The site on this heavy metal-associated domain protein from Eubacteriales posed a mixed chemical problem. A helix presented small, nonpolar and acidic side chains close together, and beside it ran a strand with backbone groups available for pairing. A binder had to cover the greasy parts while accommodating the charges.

The target sequence: MTKVFINGMSCEHCVNRVKQALEAIGGLSAVRVDLNGRCATFEGKASNAALISAIEEIGFEVSKIEDDE

The starting nanobody: QVQLVETGGGLVQTGGSLRLSCKASGRTDSIYSMGWFRQAPGKERDFVAKINLFGGSMTYADSVKGRFTISRDNASNMVYLLMNNLKPEDTAVYYCAARGIRAVSDSVYEPVYYWGQGTQVTVSS

Folding the sequences together gives this model.
């Protein structure tokens, strides 16, 4: 499981946009976005650069990535 | 670990043009965007433009839209800023910046900024 910490999400529209951006990368599954926790979690693999690029393209900022597995 | 070197600054008259260049070297496989900030006499660095190295999307500060163009050369790790219709308020030190990712531990990664040393742009009336 990978956890990506995201700054700038303030509403459910932000949550949906982040979820769609991550799902578009390909190779990820079980994508969940937690507005209060300011993070997204998923299974599968993508490069850290691709993850950050996708989230920053829609206007948010990645502050940290944790890869527990 | 990543080094950025700017060139192309100088003195130019109002209405003139300059092209800045930035070369990235070192561990460039860890960066995902490059761009430009500027700092006028006073205090804060202000965002100017950036380009995403994966998709090529470009973002500009409102104050430079329509006048400045960011571009890149994929083969050489070069990023350019073409500045047209320069105004005295564009006078600043221009910094090349890159955003990258670094490992903090075996399982934790953080974004990081890399900065060049800056190049002076002076626009005279």
């Amino acid at each position: 499981m990978t956890k990506v910490f995201i700054n700038g999400m303030s509403c459910e529209h932000c949550v949906n946009r982040v979820k769609q951006a991550l799902e578009a990368i390909g190779g990820l599954s079980a994508v969940r976005v937690d507005l209060n926790g300011r993070c997204a979690t998923f299974e599968g693999k993508a490069s850290n650069a691709a993850l950050i690029s996708a989230i920053e393209e829609i206007g948010f900022e990645v502050s940290k990535i944790e890869d527990d597995e | 670990q990543v080094q950025l070197v700017e060139t192309g600054g100088g003195l130019v008259q109002t209405g003139g043009s300059l092209r800045l260049s930035c070369k990235a070297s070192g561990r460039t496989d860890s960066i995902y965007s490059m761009g430009w900030f500027r700092q006028a006499p006073g205090k804060e660095r202000d965002f100017v433009a950036k380009i995403n190295l994966f998709g090529g999307s470009m973002t500009y500060a409102d104050s430079v839209k329509g006048r400045f163009t960011i571009s890149r050369d994929n083969a050489s790790n070069m990023v350019y800023l073409l500045m047209n219709n320069l105004k005295p308020e564009d006078t600043a030190v221009y910094y090349c910046a890159a955003r990258g990712i670094r490992a903090v531990s075996d399982s934790v990664y953080e974004p990081v900024y890399y900065w060049g040393q800056g190049t002076q742009v002076t626009v005279s009336s």

All structures and binding changes here were predicted by computation, not observed. Numbering is sequential along each chain rather than by an antibody scheme.

At the outset, the nanobody's Tyr32 (CDR1), Asn52, Phe54 and Ser57 (CDR2), and Arg99 and Ile101 (CDR3) faced the target helix, from Asn48 to Glu57. Further along CDR3, residues 107 to 111 followed the target strand, from Ser63 to Asp67. This was the first working design.

## Mutant 1

When p.Asn52Thr and p.Tyr109Lys were introduced, predicted binding was weakened. The binder's Asn52 had hydrogen-bonded to target Ser53 and Glu57, while Tyr109 lay against target Asn48 and Ile65 and paired with the Ile65 backbone. Both helix and strand contacts were therefore at stake, but the mutant had no reliable placement to show which suffered.

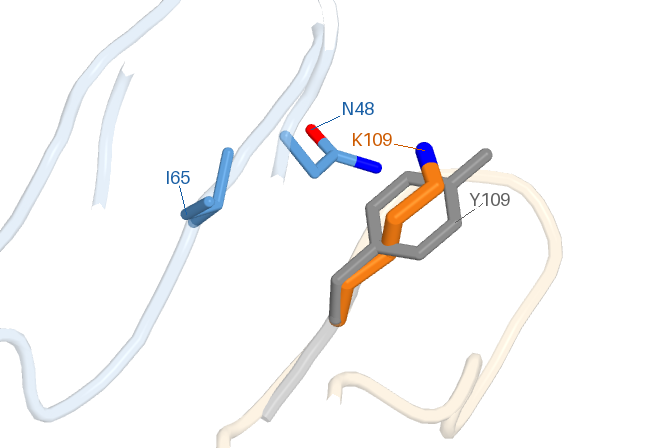
Position 109 with p.Tyr109Lys near target Asn48 and Ile65, with the old side chain gray, the new one orange and target residues blue. In every panel, a dashed line is a polar contact in that particular model; only those that persist from model to model count as bonds in the text.

## Mutant 2

With p.Tyr109Leu and p.Glu110Lys, both in CDR3, predicted affinity fell. Leucine kept the packing and backbone bond to target Ile65 but no longer reached Asn48. The binder's Glu110 had only grazed target Ser63 and Lys64, whereas Lys110 rested against Lys64. Either the smaller side chain at 109 or the meeting of like charges could have been responsible.

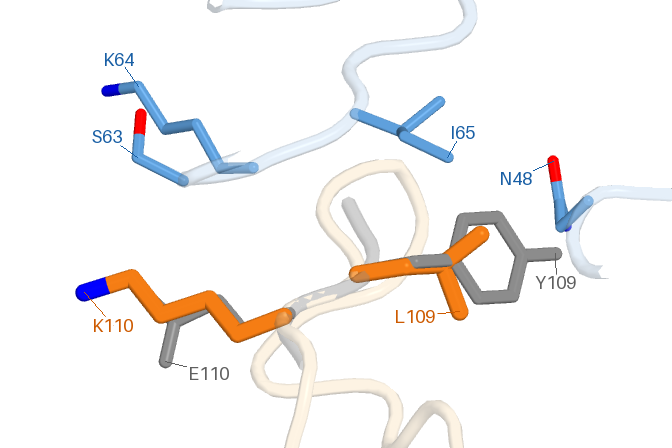
p.Tyr109Leu and p.Glu110Lys with target Asn48, Ser63, Lys64 and Ile65.

## Mutant 3

The predicted effect of p.Tyr32Arg and p.Phe54Tyr on binding was a large reduction. The binder's Tyr32 had covered target Ala49 and Ile52 and hydrogen-bonded to Glu56, while Phe54 covered target Ala49, Ala50 and Ser53. No convincing complex emerged. Adding a charge and a hydroxyl over this largely nonpolar patch may have made it costly to bury.

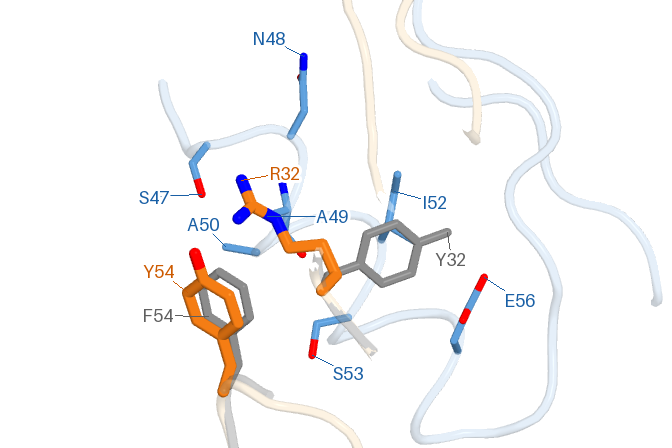
p.Tyr32Arg and p.Phe54Tyr, laid onto the earlier design's pose, with target Ala49, Ala50, Ile52, Ser53 and Glu56.

## Mutant 4

When p.Asn52Asp, p.Ile101Ser and p.Tyr109Lys were introduced, predicted binding was greatly weakened, and the binding mode became uncertain. Aspartate brought a negative charge to a position that had touched target Glu57. Serine removed the hydrocarbon with which the binder's Ile101 had met target Asn48 and Ile52, and the ring at 109 was gone too. Any of these could have contributed.

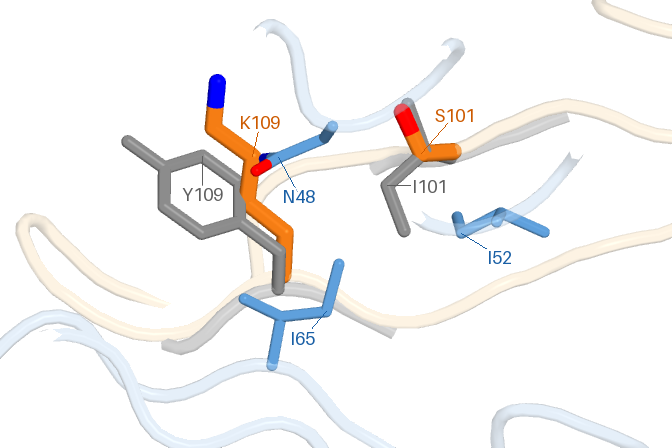
p.Tyr109Lys and p.Ile101Ser with target Asn48, Ile52 and Ile65.

## Mutant 5

With p.Tyr32Phe, p.Ser57Thr and p.Tyr109Arg, predicted affinity stayed about where it was. The binder's Phe32 still covered target Ala49 and Ile52 but lost Glu56, and Thr57 gave up serine's hydrogen bond to target Glu57. Arg109 preserved the tyrosine's contacts, adding a hydrogen bond to target Asn48 and a salt bridge to Asp67. Gains may have offset losses, and position 109 evidently did not need an aromatic ring.

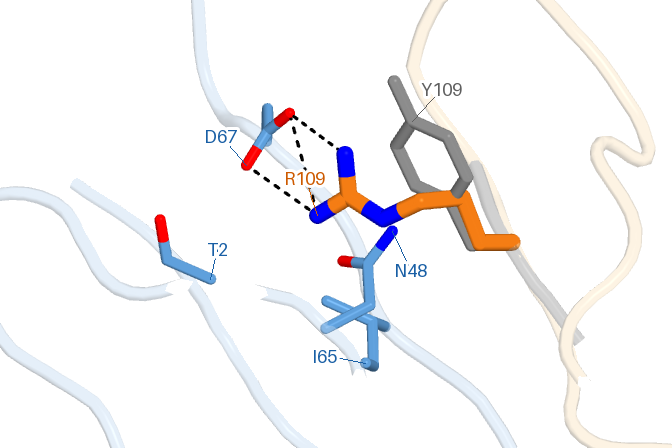
p.Tyr109Arg with target Thr2, Asn48, Ile65 and Asp67.

## Mutant 6

The computed effect of p.Tyr32Thr and p.Ile101Leu on binding was a reduction. Both original side chains had leaned on target Ile52, so shortening one and rebranching the other may have disturbed that shared packing. With no trustworthy model of the complex, this remained a guess.

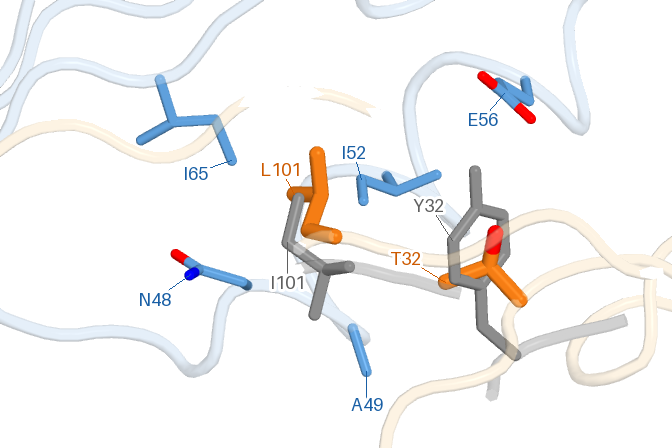
p.Tyr32Thr and p.Ile101Leu with target Asn48, Ala49, Ile52, Glu56 and Ile65.

## Mutant 7

When p.Phe54Leu, p.Ser57Thr and p.Ser107Val were introduced, predicted binding was essentially unchanged. The binder's Leu54 retained only target Ala50 from the phenylalanine's footprint, and Thr57 touched target Glu57 without a hydrogen bond. Val107 kept serine's backbone bond to target Asp67 and also packed against it, as befits a main-chain interaction that leaves the side chain free to vary.

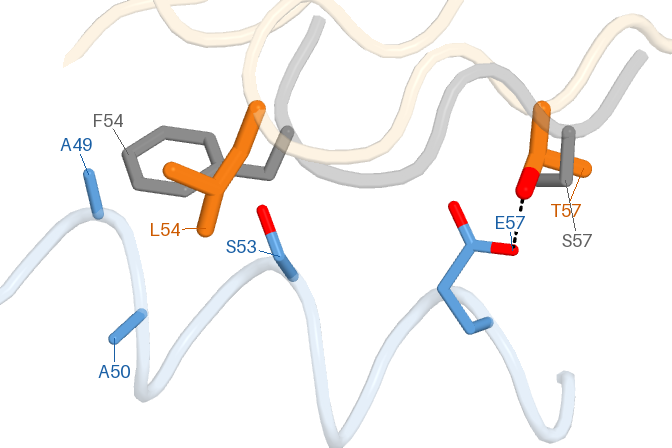
p.Phe54Leu and p.Ser57Thr with target Ala49, Ala50, Ser53 and Glu57.

## Mutant 8

With p.Arg99Ile, p.Ile101Ser and p.Tyr109Phe, predicted affinity fell, and the nanobody could not be placed with confidence. Isoleucine could not reproduce Arg99's salt bridge to target Glu56, while position 109 lost only a hydroxyl. Serine at 101 had now appeared in two weaker mutants, suggesting that target Ile52 needed a nonpolar partner, though that mutation was never tested alone.

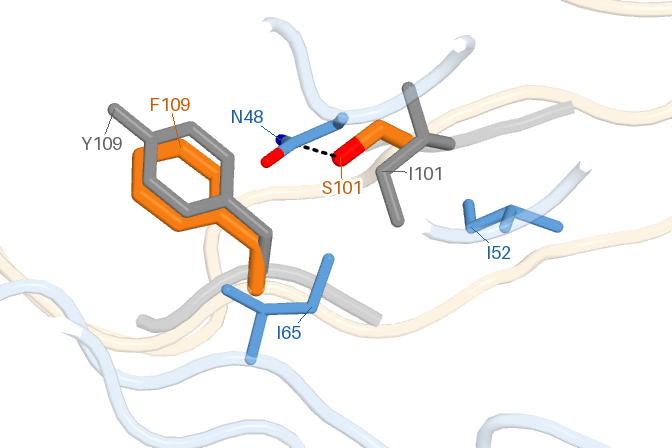
p.Tyr109Phe and p.Ile101Ser with target Asn48, Ile52 and Ile65.

## Mutant 9

The predicted effect of p.Tyr32Asn and p.Phe54Leu on binding was neutral. The binder's Asn32 touched only target Ile52, and Leu54 only target Ser53. Meanwhile the backbone of binder residues 55 to 57 formed new hydrogen bonds to target Glu57, perhaps compensating for the smaller footprint. Neither ring appeared indispensable.

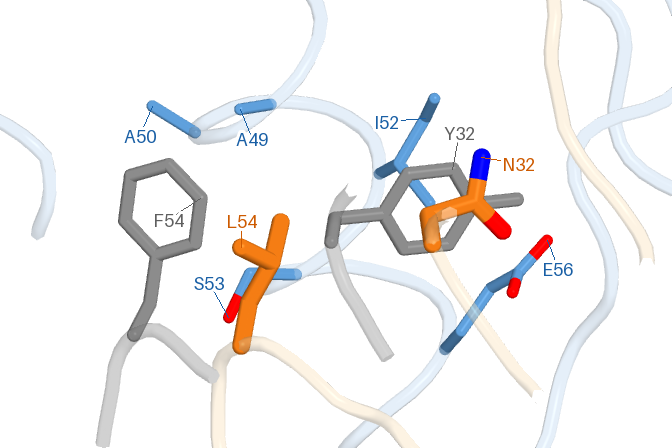
p.Phe54Leu and p.Tyr32Asn with target Ala49, Ala50, Ile52, Ser53 and Glu56.

## Mutant 10

When p.Ser57Tyr, p.Tyr109Trp and p.Glu110Met were introduced, predicted binding remained much the same. The binder's Tyr57 packed against target Glu57, which lost its hydrogen bonds from binder positions 52 and 57. Trp109 kept the tyrosine's contacts and extended to target Asp67, while Met110, like glutamate, hardly met the strand. There was room for larger rings, without net benefit in this combination.

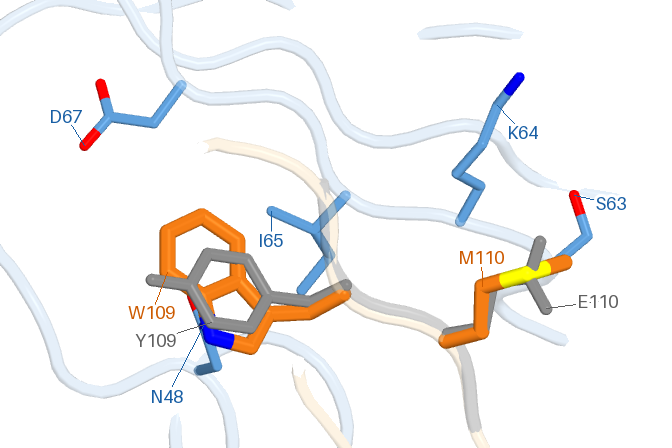
p.Tyr109Trp and p.Glu110Met with target Asn48, Ser63, Lys64, Ile65 and Asp67.

## Mutant 11

With p.Asn52Met, p.Phe54Leu and p.Gly100Ala, predicted affinity rose, and this became the working design. The binder's Met52 replaced asparagine's hydrogen bonds with packing on target Glu56 and Glu57, and Leu54 rested on target Ser53. Arg99 gained a salt bridge to target Glu61 and Glu110 settled against target Lys64, although Tyr32 lost target Glu56.

Leu54 had already appeared in two neutral mutants, which pointed tentatively to the other mutations. Methionine can cover the hydrocarbon portions of glutamates, and Ala100, which like glycine made no lasting target contact, may have stiffened CDR3.

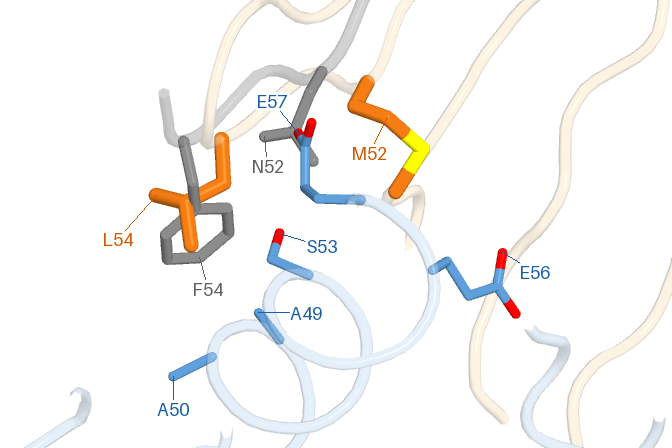
p.Phe54Leu and p.Asn52Met with target Ala49, Ala50, Ser53, Glu56 and Glu57.

## Mutant 12

Against the new working design, the predicted effect of p.Gly55Pro and p.Tyr109Gly on binding was a large reduction. No dependable complex was found. The binder's Gly55 had only brushed the helix, but proline could have distorted CDR2. Glycine at 109 removed the side chain lying on target Ile65 and may have loosened the backbone paired with it.

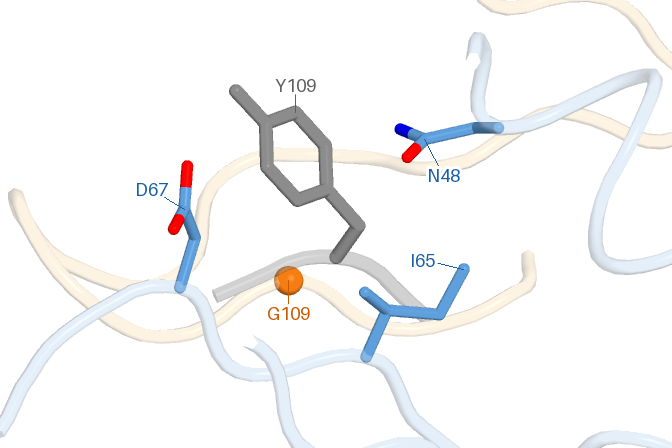
p.Tyr109Gly with target Asn48, Ile65 and Asp67.

## Mutant 13

When p.Gly55Val, p.Ile101Pro and p.Tyr109Trp were introduced, predicted binding was essentially unchanged. The binder's Val55 stayed peripheral, and Pro101 preserved isoleucine's packing on target Asn48 and Ile52, consistent with a compact nonpolar group suiting that spot. Trp109 shifted its packing from target Ile65 to Asn48 but kept the backbone bond.

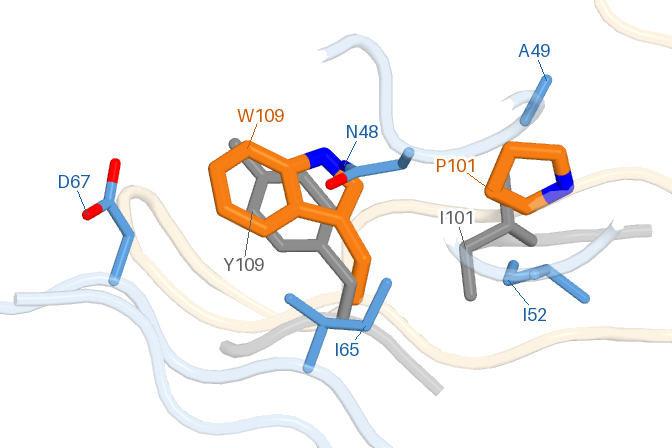
p.Tyr109Trp and p.Ile101Pro with target Asn48, Ala49, Ile52, Ile65 and Asp67.

## Mutant 14

With p.Ser57Phe and p.Arg99His, predicted affinity rose, and both mutations were carried into the working design. The binder's Phe57 exchanged a hydrogen bond to target Glu57 for packing against it, while Met52 moved onto target Ser53 and Leu54 onto target Ala49. His99 had no stable target contact, so arginine's salt bridges to Glu56 and Glu61 were lost. Better CDR2 packing may have outweighed them, since exposed ion pairs often contribute little, but the two mutations were not separated.

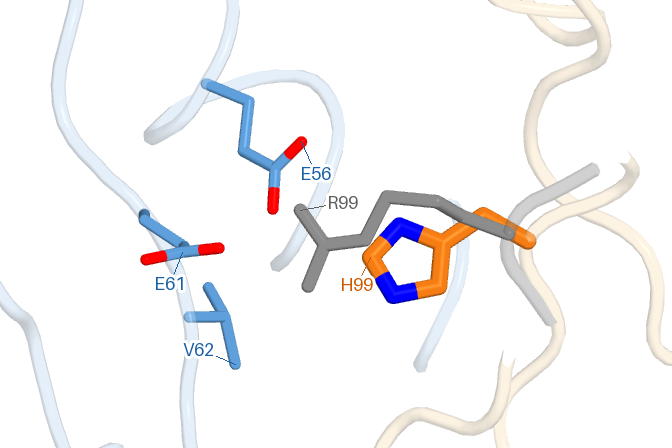
p.Arg99His with target Glu56, Glu61 and Val62.

## Mutant 15

The computed effect of p.Leu54Val, p.Ser107Pro and p.Pro111Gly on binding was a large reduction. The binder's Val54 lost leucine's hold on target Ala49 and Ala50, and Ile101 let go of target Asn48. Pro107 kept the backbone bond to target Asp67, and Gly111 traded packing on target Ser63 for a backbone bond. Poorer helix coverage or altered CDR3 flexibility may have mattered, but the contacts hardly explained so large a drop.

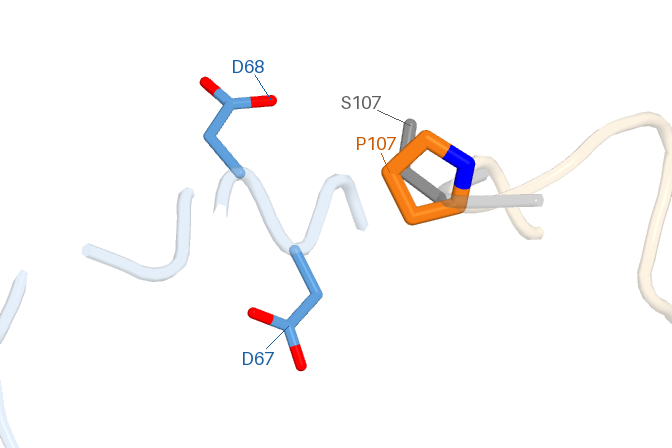
p.Ser107Pro with target Asp67 and Asp68.

## Mutant 16

When p.Phe57Arg and p.Glu110Lys were introduced, predicted binding was weakened. The binder's Arg57 still lay against target Glu57 and bonded to its backbone, but formed no salt bridge, and Leu54 lost target Ala49. Lys110 took glutamate's place against target Lys64. Both mutants carrying this charge reversal had fared worse, making repulsion a plausible contributor.

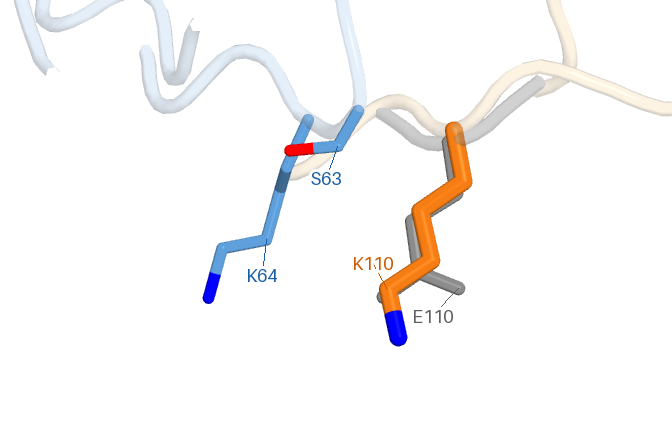
p.Glu110Lys with target Ser63 and Lys64.

## Mutant 17

With p.Lys50Arg and p.Arg102Val, predicted affinity rose, and this mutant became the working design. In CDR2, Arg50 kept lysine's salt bridge to target Glu56, where a guanidinium might offer better geometry. CDR3 position 102 had no persistent target contact before or after, but Ile101 now also reached target Ile65, so valine may have helped shape the loop. Neither mutation could be credited alone.

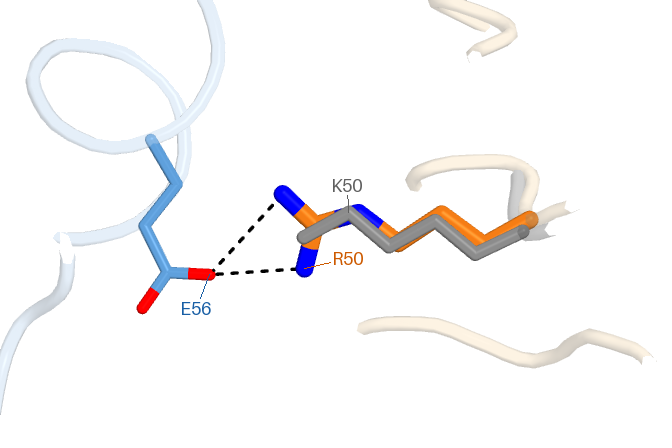
p.Lys50Arg with target Glu56.

## What the predictions favored

That mutant was the best overall, with a confidently modelled interface and far better predicted binding than the start. It carried p.Lys50Arg, p.Asn52Met, p.Phe54Leu, p.Ser57Phe, p.Arg99His, p.Gly100Ala and p.Arg102Val.

The final sequence: QVQLVETGGGLVQTGGSLRLSCKASGRTDSIYSMGWFRQAPGKERDFVARIMLLGGFMTYADSVKGRFTISRDNASNMVYLLMNNLKPEDTAVYYCAAHAIVAVSDSVYEPVYYWGQGTQVTVSS

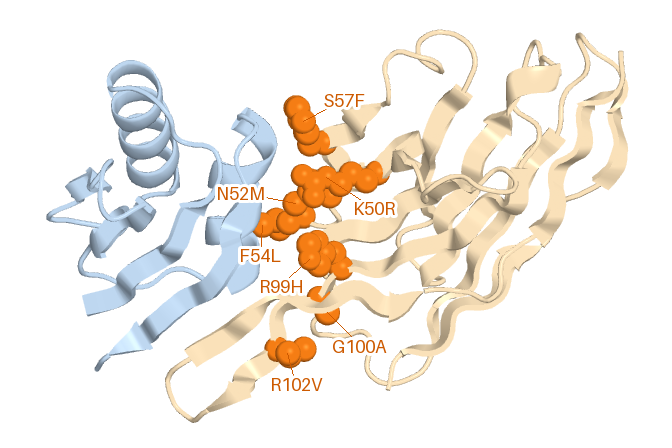
The whole final complex, with the target pale blue, the binder pale orange and side chains that differ from the start as orange spheres.

On the target helix, the predictions favored nonpolar coverage, even beside acidic residues: binder Met52 on target Ile52 and Ser53, Leu54 on target Ala49 and Ala50, and Phe57 on target Glu57. Binder Tyr32 and Ile101 also met target Ile52, with phenylalanine or asparagine tolerated at 32 and proline at 101. A positive side chain at binder position 50 paired with target Glu56, whereas the salt bridges from 99 were dispensable.

On the strand, they favored backbone pairing from binder positions 107 and 109 to target Asp67 and Ile65, supported by binder Val108 and Glu110 on target Lys64 and Pro111 on target Ser63. Position 109 suited a large side chain with a flat group, such as tyrosine, tryptophan or arginine.

Since mutations always came in combinations, the warnings were tentative. The predictions argued chiefly against lysine at binder position 110 facing target Lys64, serine at 101, lysine or glycine at 109, and added polarity or too short a side chain at 54, over the target's alanines.